# Shaping an antibody Fv against a bacterial phosphocarrier protein

The target, a bacterial phosphocarrier protein: MLEQDIVVSNRLGLHARASAKLVQLVSRFKSGVWLLNKGREVNAQSIMGVMMLAAGMGTSLTVRADGPDEVDALAAVIDLFNRKFDEGA

The starting Fv: VH: QVQLVQSGAEVKKPGSSVKVSCKASGYTSWDILMHWVRQAPGQGLEWIGVINMLNSDDAYNQKFKGRATITADKSTSTAYMELSSLRSEDTAVYYCARHTPTFRRDGSENYVWGQGTLVTVSS VL: QIQLTQSPSSLSASVGDRVTITCSASSSVKDVYWYQQKPGKAPKAWIYKASNLQSGVPSRFSGSGSGTDYTLTISSLQPEDFATYYCQQGQFLPLTFGGGTKVEIK

Predicted starting complex, target first:
């Protein structure tokens, strides 16, 4: 089990399209992935859960990955956030 | 207990628009996703789209993009779905459904459905 | 988009029978939901996350499966179980439903 803190940096935050990209990415790993924000824990494999978190730009989140490919899963998720979900801004 | 009450049945002509309302009683701030689903007579269920009631973030089934508009009014706890350029194939019962995803690993999820609104499109 | 294929599309069974309904996804999904719909009524949430019964659902119902293959089972069919059952995947947009399985009592 690994955790790493991130800050949402894309302008629109975890809106529906960004949430869909995250879900598609994490679905390719065997590990579970969760997003944590101040006592809320959301399964990153659930499009509706990620959307409901409603994390805007500047929000601090903890990403948790747990399973056989947790190192690769965590790295991939962090990369997606750092690339601002490929939204340019 | 949350209940969803939808507006009444409508009869529309081809080419017109319809706007269906869905009011949530017992609303809380973390009950925030409202889905719209339709069911043509004798057919299965078809997802139209969803809105986050707090920030109006939405997503649509591509089939309805350009014709469906989903909106929300937080002050009245009411969601709306408007479908334009109606055709006879749009005759269906239109449902709203509130989705409460869990914020806990072991938490339950819940979907609560409205009673449905029959929209009939005929000349 | 993910296609969900339900089997059978309809069935007739006697009270007390074991009934199994299948839902097959065109590619792997991790969340499948089941709904019960009676004629003239809105669907009701029945099973969430493949195997978890909603509150008030009788224990004769169960759900199982993973990946592409999911099932809903009724261990001993009762007259009130007459309904159409739908599966749904909630992981990928657009959300999609199976075509439904109509369960009729003989």
């Amino acid at each position: 089990m690994l955790e790493q803190d991130i800050v949402v940096s894309n302008r629109l935050g975890l809106h529906a399209r960004a949430s869909a990209k995250l879900v598609q990415l994490v679905s390719r790993f065997k590990s579970g992935v969760w997003l944590l924000n101040k006592g809320r824990e959301v399964n990153a494999q659930s499009i509706m859960g990620v959307m409901m978190l409603a994390a805007g730009m500047g929000t601090s989140l903890t990403v948790r990955a747990d399973g056989p490919d947790e190192v690769d899963a965590l790295a991939a998720v962090i990369d997606l956030f750092n690339r601002k979900f490929d939204e340019g801004a | 207990q949350v209940q969803l009450v939808q507006s009444g049945a409508e009869v529309k002509k081809p080419g017109s628009s319809v706007k269906v309302s869905c009011k949530a009683s017992g609303y809380t701030s973390w009950d925030i996703l409202m889905h719209w689903v339709r069911q043509a007579p004798g057919q299965g269920l078809e997802w139209i789209g969803v809105i986050n009631m707090l920030n109006s973030d939405d997503a649509y089934n591509q089939k309805f993009k350009g014709r469906a508009t989903i909106t929300a009014d937080k002050s009245t706890s009411t969601a709306y779905m408007e479908l334009s350029s109606l055709r006879s194939e749009d005759t269906a019962v239109y449902y709203c459904a509130r989705h409460t995803p869990t914020f806990r690993r072991d938490g339950s999820e819940n979907y609560v459905w409205g009673q449905g609104t029959l929209v009939t499109v005929s000349s | 988009q993910i296609q969900l294929t339900q089997s059978p599309s309809s069935l007739s069974a006697s009270v007390g029978d074991r009934v199994t309904i299948t839902c097959s996804a065109s590619s792997s999904v991790k969340d499948v939901y089941w709904y019960q719909q009676k004629p003239g009524k809105a669907p009701k949430a029945w099973i969430y996350k493949a195997s978890n019964l909603q509150s008030g659902v009788p224990s004769r119902f169960s759900g199982s499966g993973s990946g592409t293959d999911y099932t809903l089972t009724i261990s001993s069919l009762q007259p009130e179980d007459f309904a159409t059952y739908y599966c749904q995947q909630g992981q990928f947009l657009p959300l999609t439903f199976g075509g439904g399985t109509k369960v009729e009592i003989k």

The site centres on a nonpolar helical patch formed by target Ile47, Met48, Met51 and Met52. Around it lie strands bearing Trp34, Arg40, Glu41 and Val42, and a helical stretch bearing Ala16, Val23, Gln24 and Ser27. Binder residues are labelled VH or VL and numbered sequentially along each chain; unlabelled residues belong to the target. All structures and outcomes here are computed predictions, with nothing measured in a laboratory.

## Trial 1: VH N52L and VL L95V

The predicted effect of these swaps on affinity is beneficial. VH Asn52 hydrogen-bonds to the backbone of Met51, whereas leucine rests against Met52, a plausible match of two nonpolar side chains. VL position 95 stays marginal. Elsewhere, VH Asp31 gains a salt bridge to Arg40 and VL Gln91 a hydrogen bond to Ser27, while VH Ile32 leaves Met52. Neither swap can be credited alone, and both enter the working design.

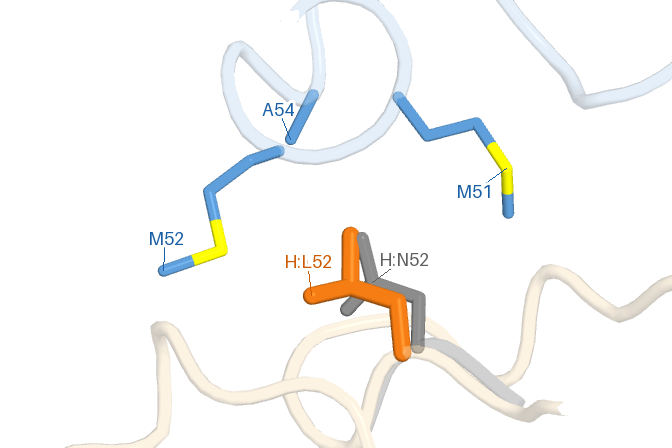
VH N52L near target Met51, Met52 and Ala54, with the old side chain gray, the new one orange and target residues blue. The close-ups each come from a single predicted structure, whose polar contacts are dashed; the text goes by what most predictions agree on, which may be fewer bonds.

## Trial 2: VH D58Y and VH R105M

With these swaps applied, binding is predicted to fall. VH Arg105 lies against Trp34 and forms a salt bridge with Glu41; neutral methionine keeps only the Trp34 contact. VH position 58 merely grazes Ala16 either way, so the lost interaction with Glu41 is the likelier cause. Neither swap is kept.

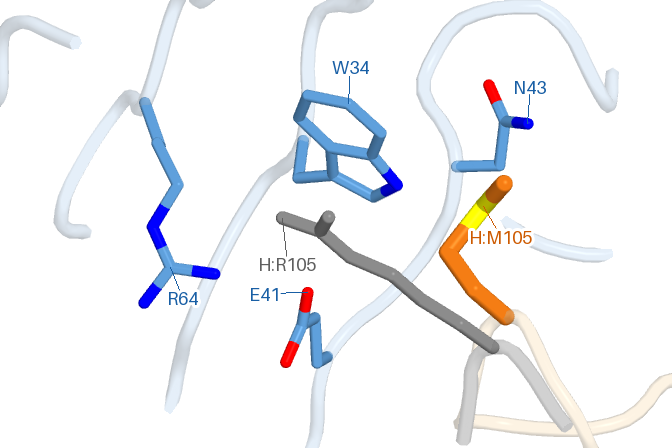
VH R105M with target Trp34, Glu41, Asn43 and Arg64.

## Trial 3: VH L52N, L54R, D58A and F103L

This variant is modelled as a far worse binder than the working design and is dropped. Leucine at VH 103 keeps the backbone hydrogen bond to Glu41 but loses the ring's contacts with Arg40, Val42 and Met52. VH Asn52 trades Met52 packing for its former hydrogen bond. VH Arg54 bonds to the Met52 backbone but may be repelled by nearby Arg40, while VH Ala58 changes little.

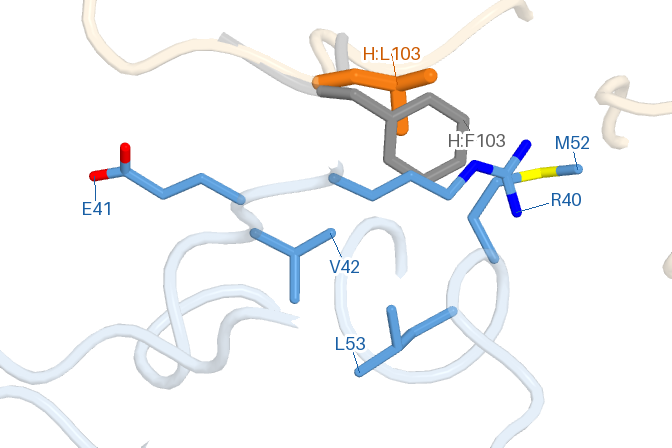
VH F103L with target Arg40, Glu41, Val42, Met52 and Leu53.

## Trial 4: VH L33V and VH F103L

The expected effect on affinity is strongly detrimental. In the working design, VH Leu33 covers Met48 and Met52, and VH Phe103 also meets Met52. Shrinking both may leave the methionines poorly covered, but the variant cannot be placed reliably, so its contacts are unknown. The working design stands.

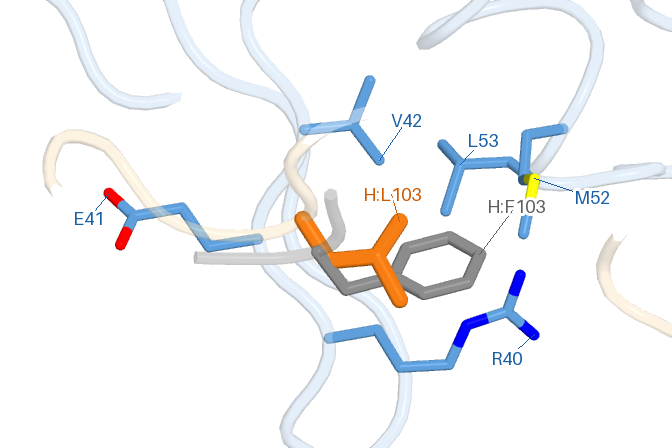
VH F103L, shown with target Arg40, Glu41, Val42 and Met52.

## Trial 5: VH D31S, D57A and D58S, with VL F92Y

With these four swaps, computed binding is greatly reduced. They remove the side chains of VH Asp31, which pairs with Arg40, and VH Asp57, which contacts His15 and hydrogen-bonds to the Ala16 backbone. They also add a hydroxyl to VL Phe92, beside Val23 and Ser27. The new complex is too uncertain to show which change matters, and none is kept.

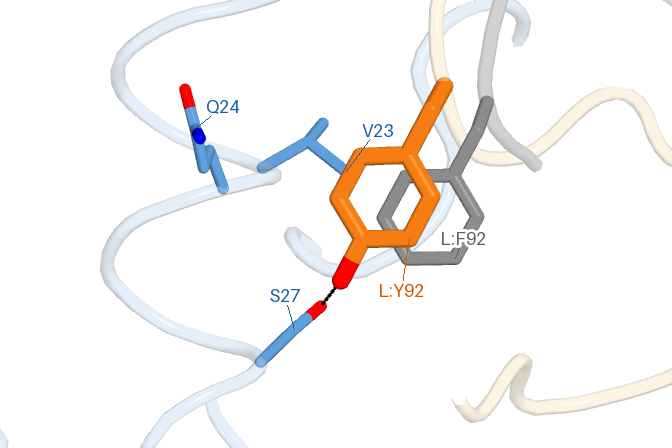
VL F92Y with target Val23, Gln24 and Ser27.

## Trial 6: VH L52R, F103L, R105P and N110T

This variant is predicted to bind less well than the working design and is set aside. VH Arg52 retains Met52 and adds a hydrogen bond to its backbone. However, VH Leu103 holds only Arg40, and VH Pro105 gives up Trp34 and the Glu41 salt bridge. VH position 110 makes no lasting contact in either form. A looser hold on the strands probably outweighs the new bond.

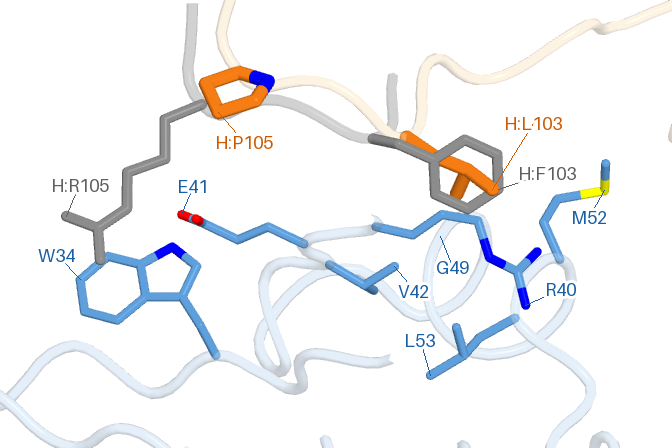
VH F103L and R105P with target Trp34, Arg40, Glu41, Val42 and Met52.

## Trial 7: VH L33H and V50I, with VL G90L and L93V

The modelled effect on affinity is strongly detrimental. All four positions keep their partners, and VH His33 even adds a hydrogen bond to the Met48 backbone, so local contacts do not explain the result. The cost may lie further away, where VH Asp31 loses its Arg40 salt bridge, VH Phe103 its bond to Glu41, and VH Arg105 its packing against Glu41. The swaps are discarded.

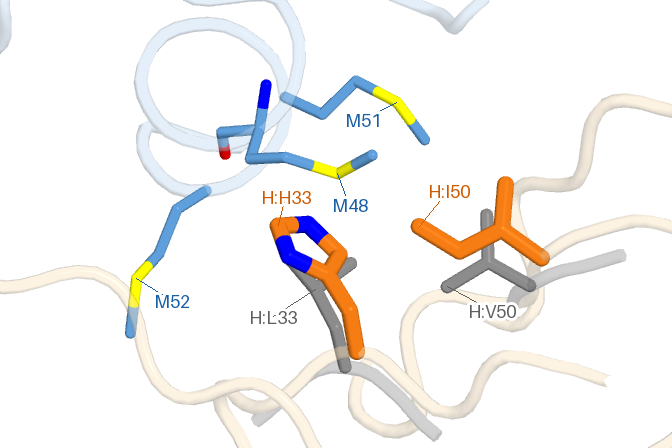
VH L33H and V50I with target Met48, Met51 and Met52.

## Trial 8: VH V50T and VH R105T

With both threonines in place, binding is expected to weaken. VH Val50 sits against Met48, whereas the more polar threonine only brushes Met51. VH Thr105 appears too short to reach Trp34 or Glu41, and the backbone bond between VH Phe103 and Glu41 also goes. Either swap could be responsible, and neither is retained.

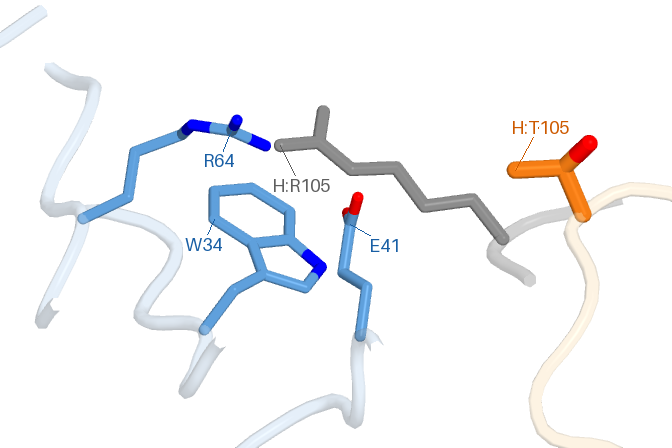
VH R105T with target Trp34, Glu41 and Arg64.

## Trial 9: VL K30S

This variant is predicted to be a better binder than the working design. Lysine and serine both only skim Gln45, so the contacts offer no clear explanation. A small, neutral side chain may simply be easier to accommodate at this rim than a long, charged one. VL Ser30 is carried forward.

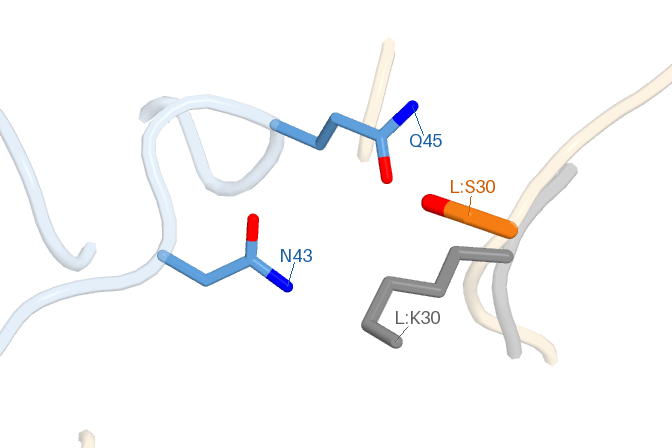
VL K30S with target Asn43 and Gln45.

## Trial 10: VH A59F and VL F92S

The computed effect on affinity is a large loss. VH Phe59 gains contact with Ala16, but serine at VL 92 no longer reaches Val23 or Ser27. VH Val50 and VH Leu52 also lose their methionine contacts, and VH Phe103 its bond to Glu41. This suggests that the VL ring helps seat the whole Fv, although it is not tested alone. Both swaps are dropped.

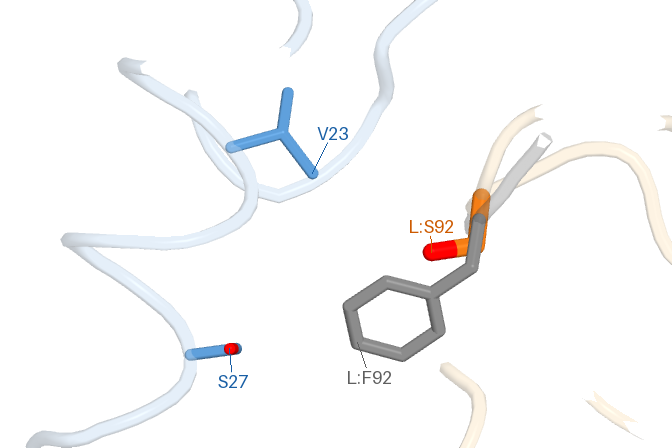
VL F92S with target Val23 and Ser27.

## Trial 11: VH P101I and R104E, with VL V29I and V95L

With these swaps applied, predicted binding is enhanced. VH Ile101 covers Met48 and Met52 as proline does, and the restored VL Leu95 now settles against Met48. VH Glu104 forms a backbone-to-backbone hydrogen bond with Glu41, which arginine hardly touches. VH Arg105 moves its salt bridge from Glu41 to Asp66. VL Ile29 has no steady partner, though neighbouring VL Ser30 closes on Gln45. The gain may be shared, and all four swaps join the working design.

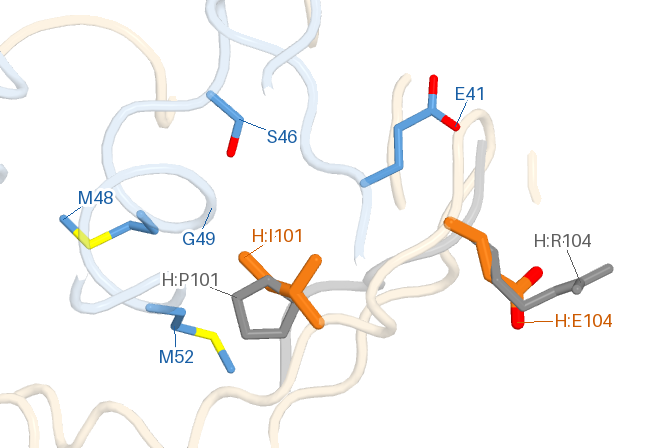
VH P101I and R104E with target Glu41, Met48 and Met52.

## Trial 12: VH L52I

This variant is modelled as a far worse binder than the working design. Isoleucine contacts Met51 instead of Met52, and VH Asp57 loses its packing against Ala16. VH Arg105 switches back to Glu41, and VL Gln91 gains contacts with Ser27 and Gln45, without making up the difference. The two isomers are the same size, so branching nearer the backbone probably spoils the fit. Leucine stays.

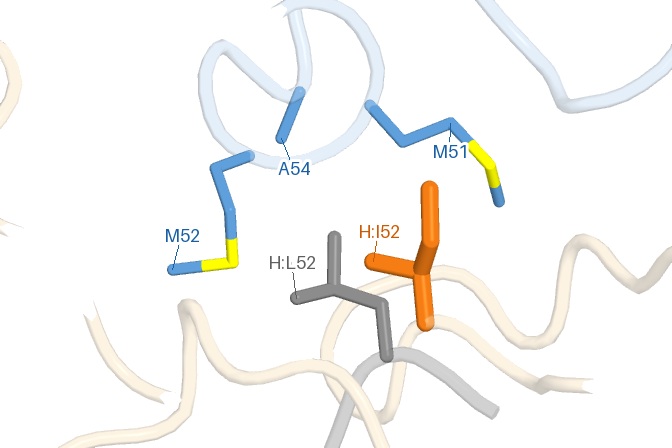
VH L52I with target Met51, Met52 and Ala54.

## Trial 13: VH H35Y, A59Y and F103I, with VL L95R

The predicted effect on affinity is strongly detrimental. No trustworthy arrangement emerges, so only the old contacts offer clues. VH His35 and VL Leu95 both adjoin Met48, where extra bulk or a buried charge could be costly. Isoleucine at VH 103 also removes the ring that spans Arg40, Val42, Met52 and Leu53. The working design is unchanged.

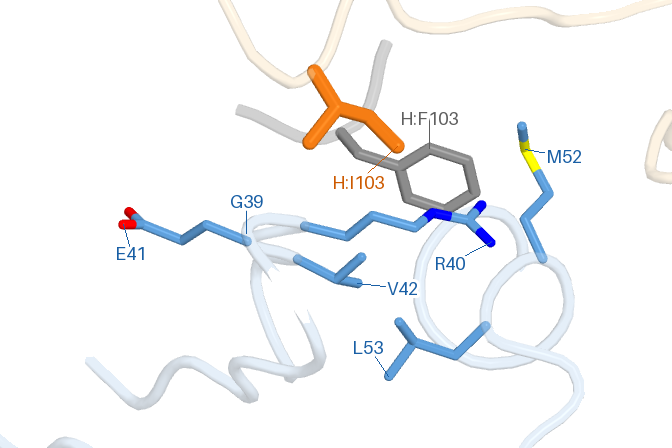
VH F103I with target Arg40, Glu41, Val42, Met52 and Leu53.

## Trial 14: VH F103D

With this single swap, binding is expected to drop sharply. Aspartate keeps neither the ring's packing nor the backbone bond to Glu41, presumably because a short, charged side chain suits this largely nonpolar niche poorly. VH Leu52 and VH Arg105 lose packing too. New contacts, including a salt bridge from VH Glu104 to Arg40, do not compensate, and phenylalanine stays.

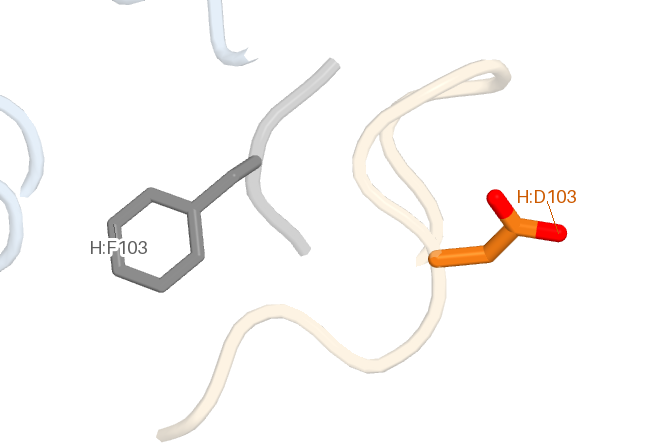
VH F103D, with the previous binder superimposed on the new pose.

## Trial 15: VH H35F and VH R105L

This variant is computed to bind far less well than the working design and is not kept. VH Phe35 still meets Met48, but VH Leu105 loses Trp34, Glu41 and Asp66. The backbone bonds from VH Phe103 and VH Glu104 to Glu41 vanish as well, suggesting that arginine helps anchor the loop. Packing around Met48 also shifts, so VH H35F may contribute.

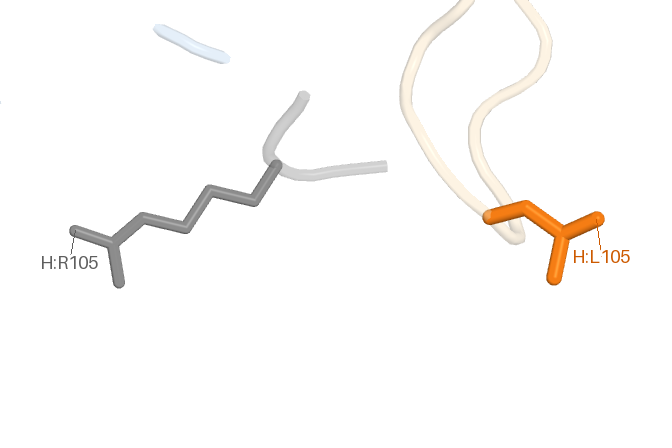
VH R105L, with the previous binder superimposed on the new pose.

## The resulting design

The best design overall comes from trial 11: VH: QVQLVQSGAEVKKPGSSVKVSCKASGYTSWDILMHWVRQAPGQGLEWIGVILMLNSDDAYNQKFKGRATITADKSTSTAYMELSSLRSEDTAVYYCARHTITFERDGSENYVWGQGTLVTVSS VL: QIQLTQSPSSLSASVGDRVTITCSASSSISDVYWYQQKPGKAPKAWIYKASNLQSGVPSRFSGSGSGTDYTLTISSLQPEDFATYYCQQGQFLPLTFGGGTKVEIK

It differs from the start by VH N52L, P101I and R104E and by VL V29I and K30S. It is predicted to bind far better than the starting Fv, with a confidently modelled interface.

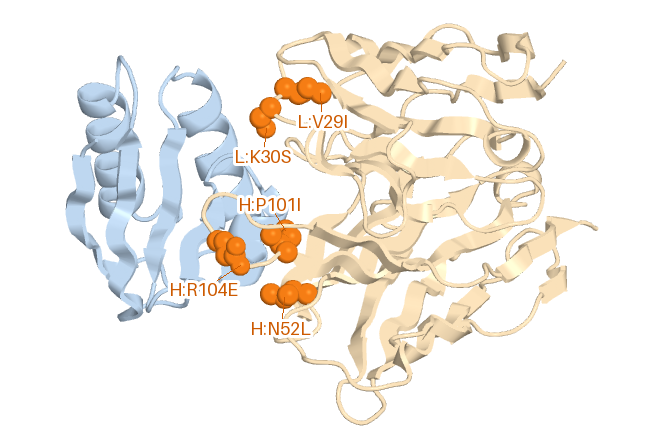
The final complex, with the target pale blue, the binder pale orange and side chains that differ from the start as orange spheres.

## What this target wants from a binder

The predictions favor a close, mostly nonpolar cover over Met48 and Met52, supplied by VH Leu33, Val50, Leu52 and Ile101, VH His35 and His99, and VL Leu95. Single swaps give the clearest preferences: leucine over isoleucine at VH 52, phenylalanine over aspartate at VH 103, and serine over lysine at VL 30.

Along the strands, they favor the aromatic ring at VH 103, backbone pairing with Glu41, and arginine at VH 105, which can both lie against Trp34 and reach a carboxylate. Combined swaps also suggest keeping VH Asp57 beside Ala16 and VL Phe92 against Val23 and Ser27, while VL Leu93 covers Ile47.

The changes to avoid are smaller or charged residues at VH 103, neutral replacements at VH 105, and polar residues at VH 33, 50 or 52. Every such variant is predicted to bind worse than its working design, even when it gains a hydrogen bond.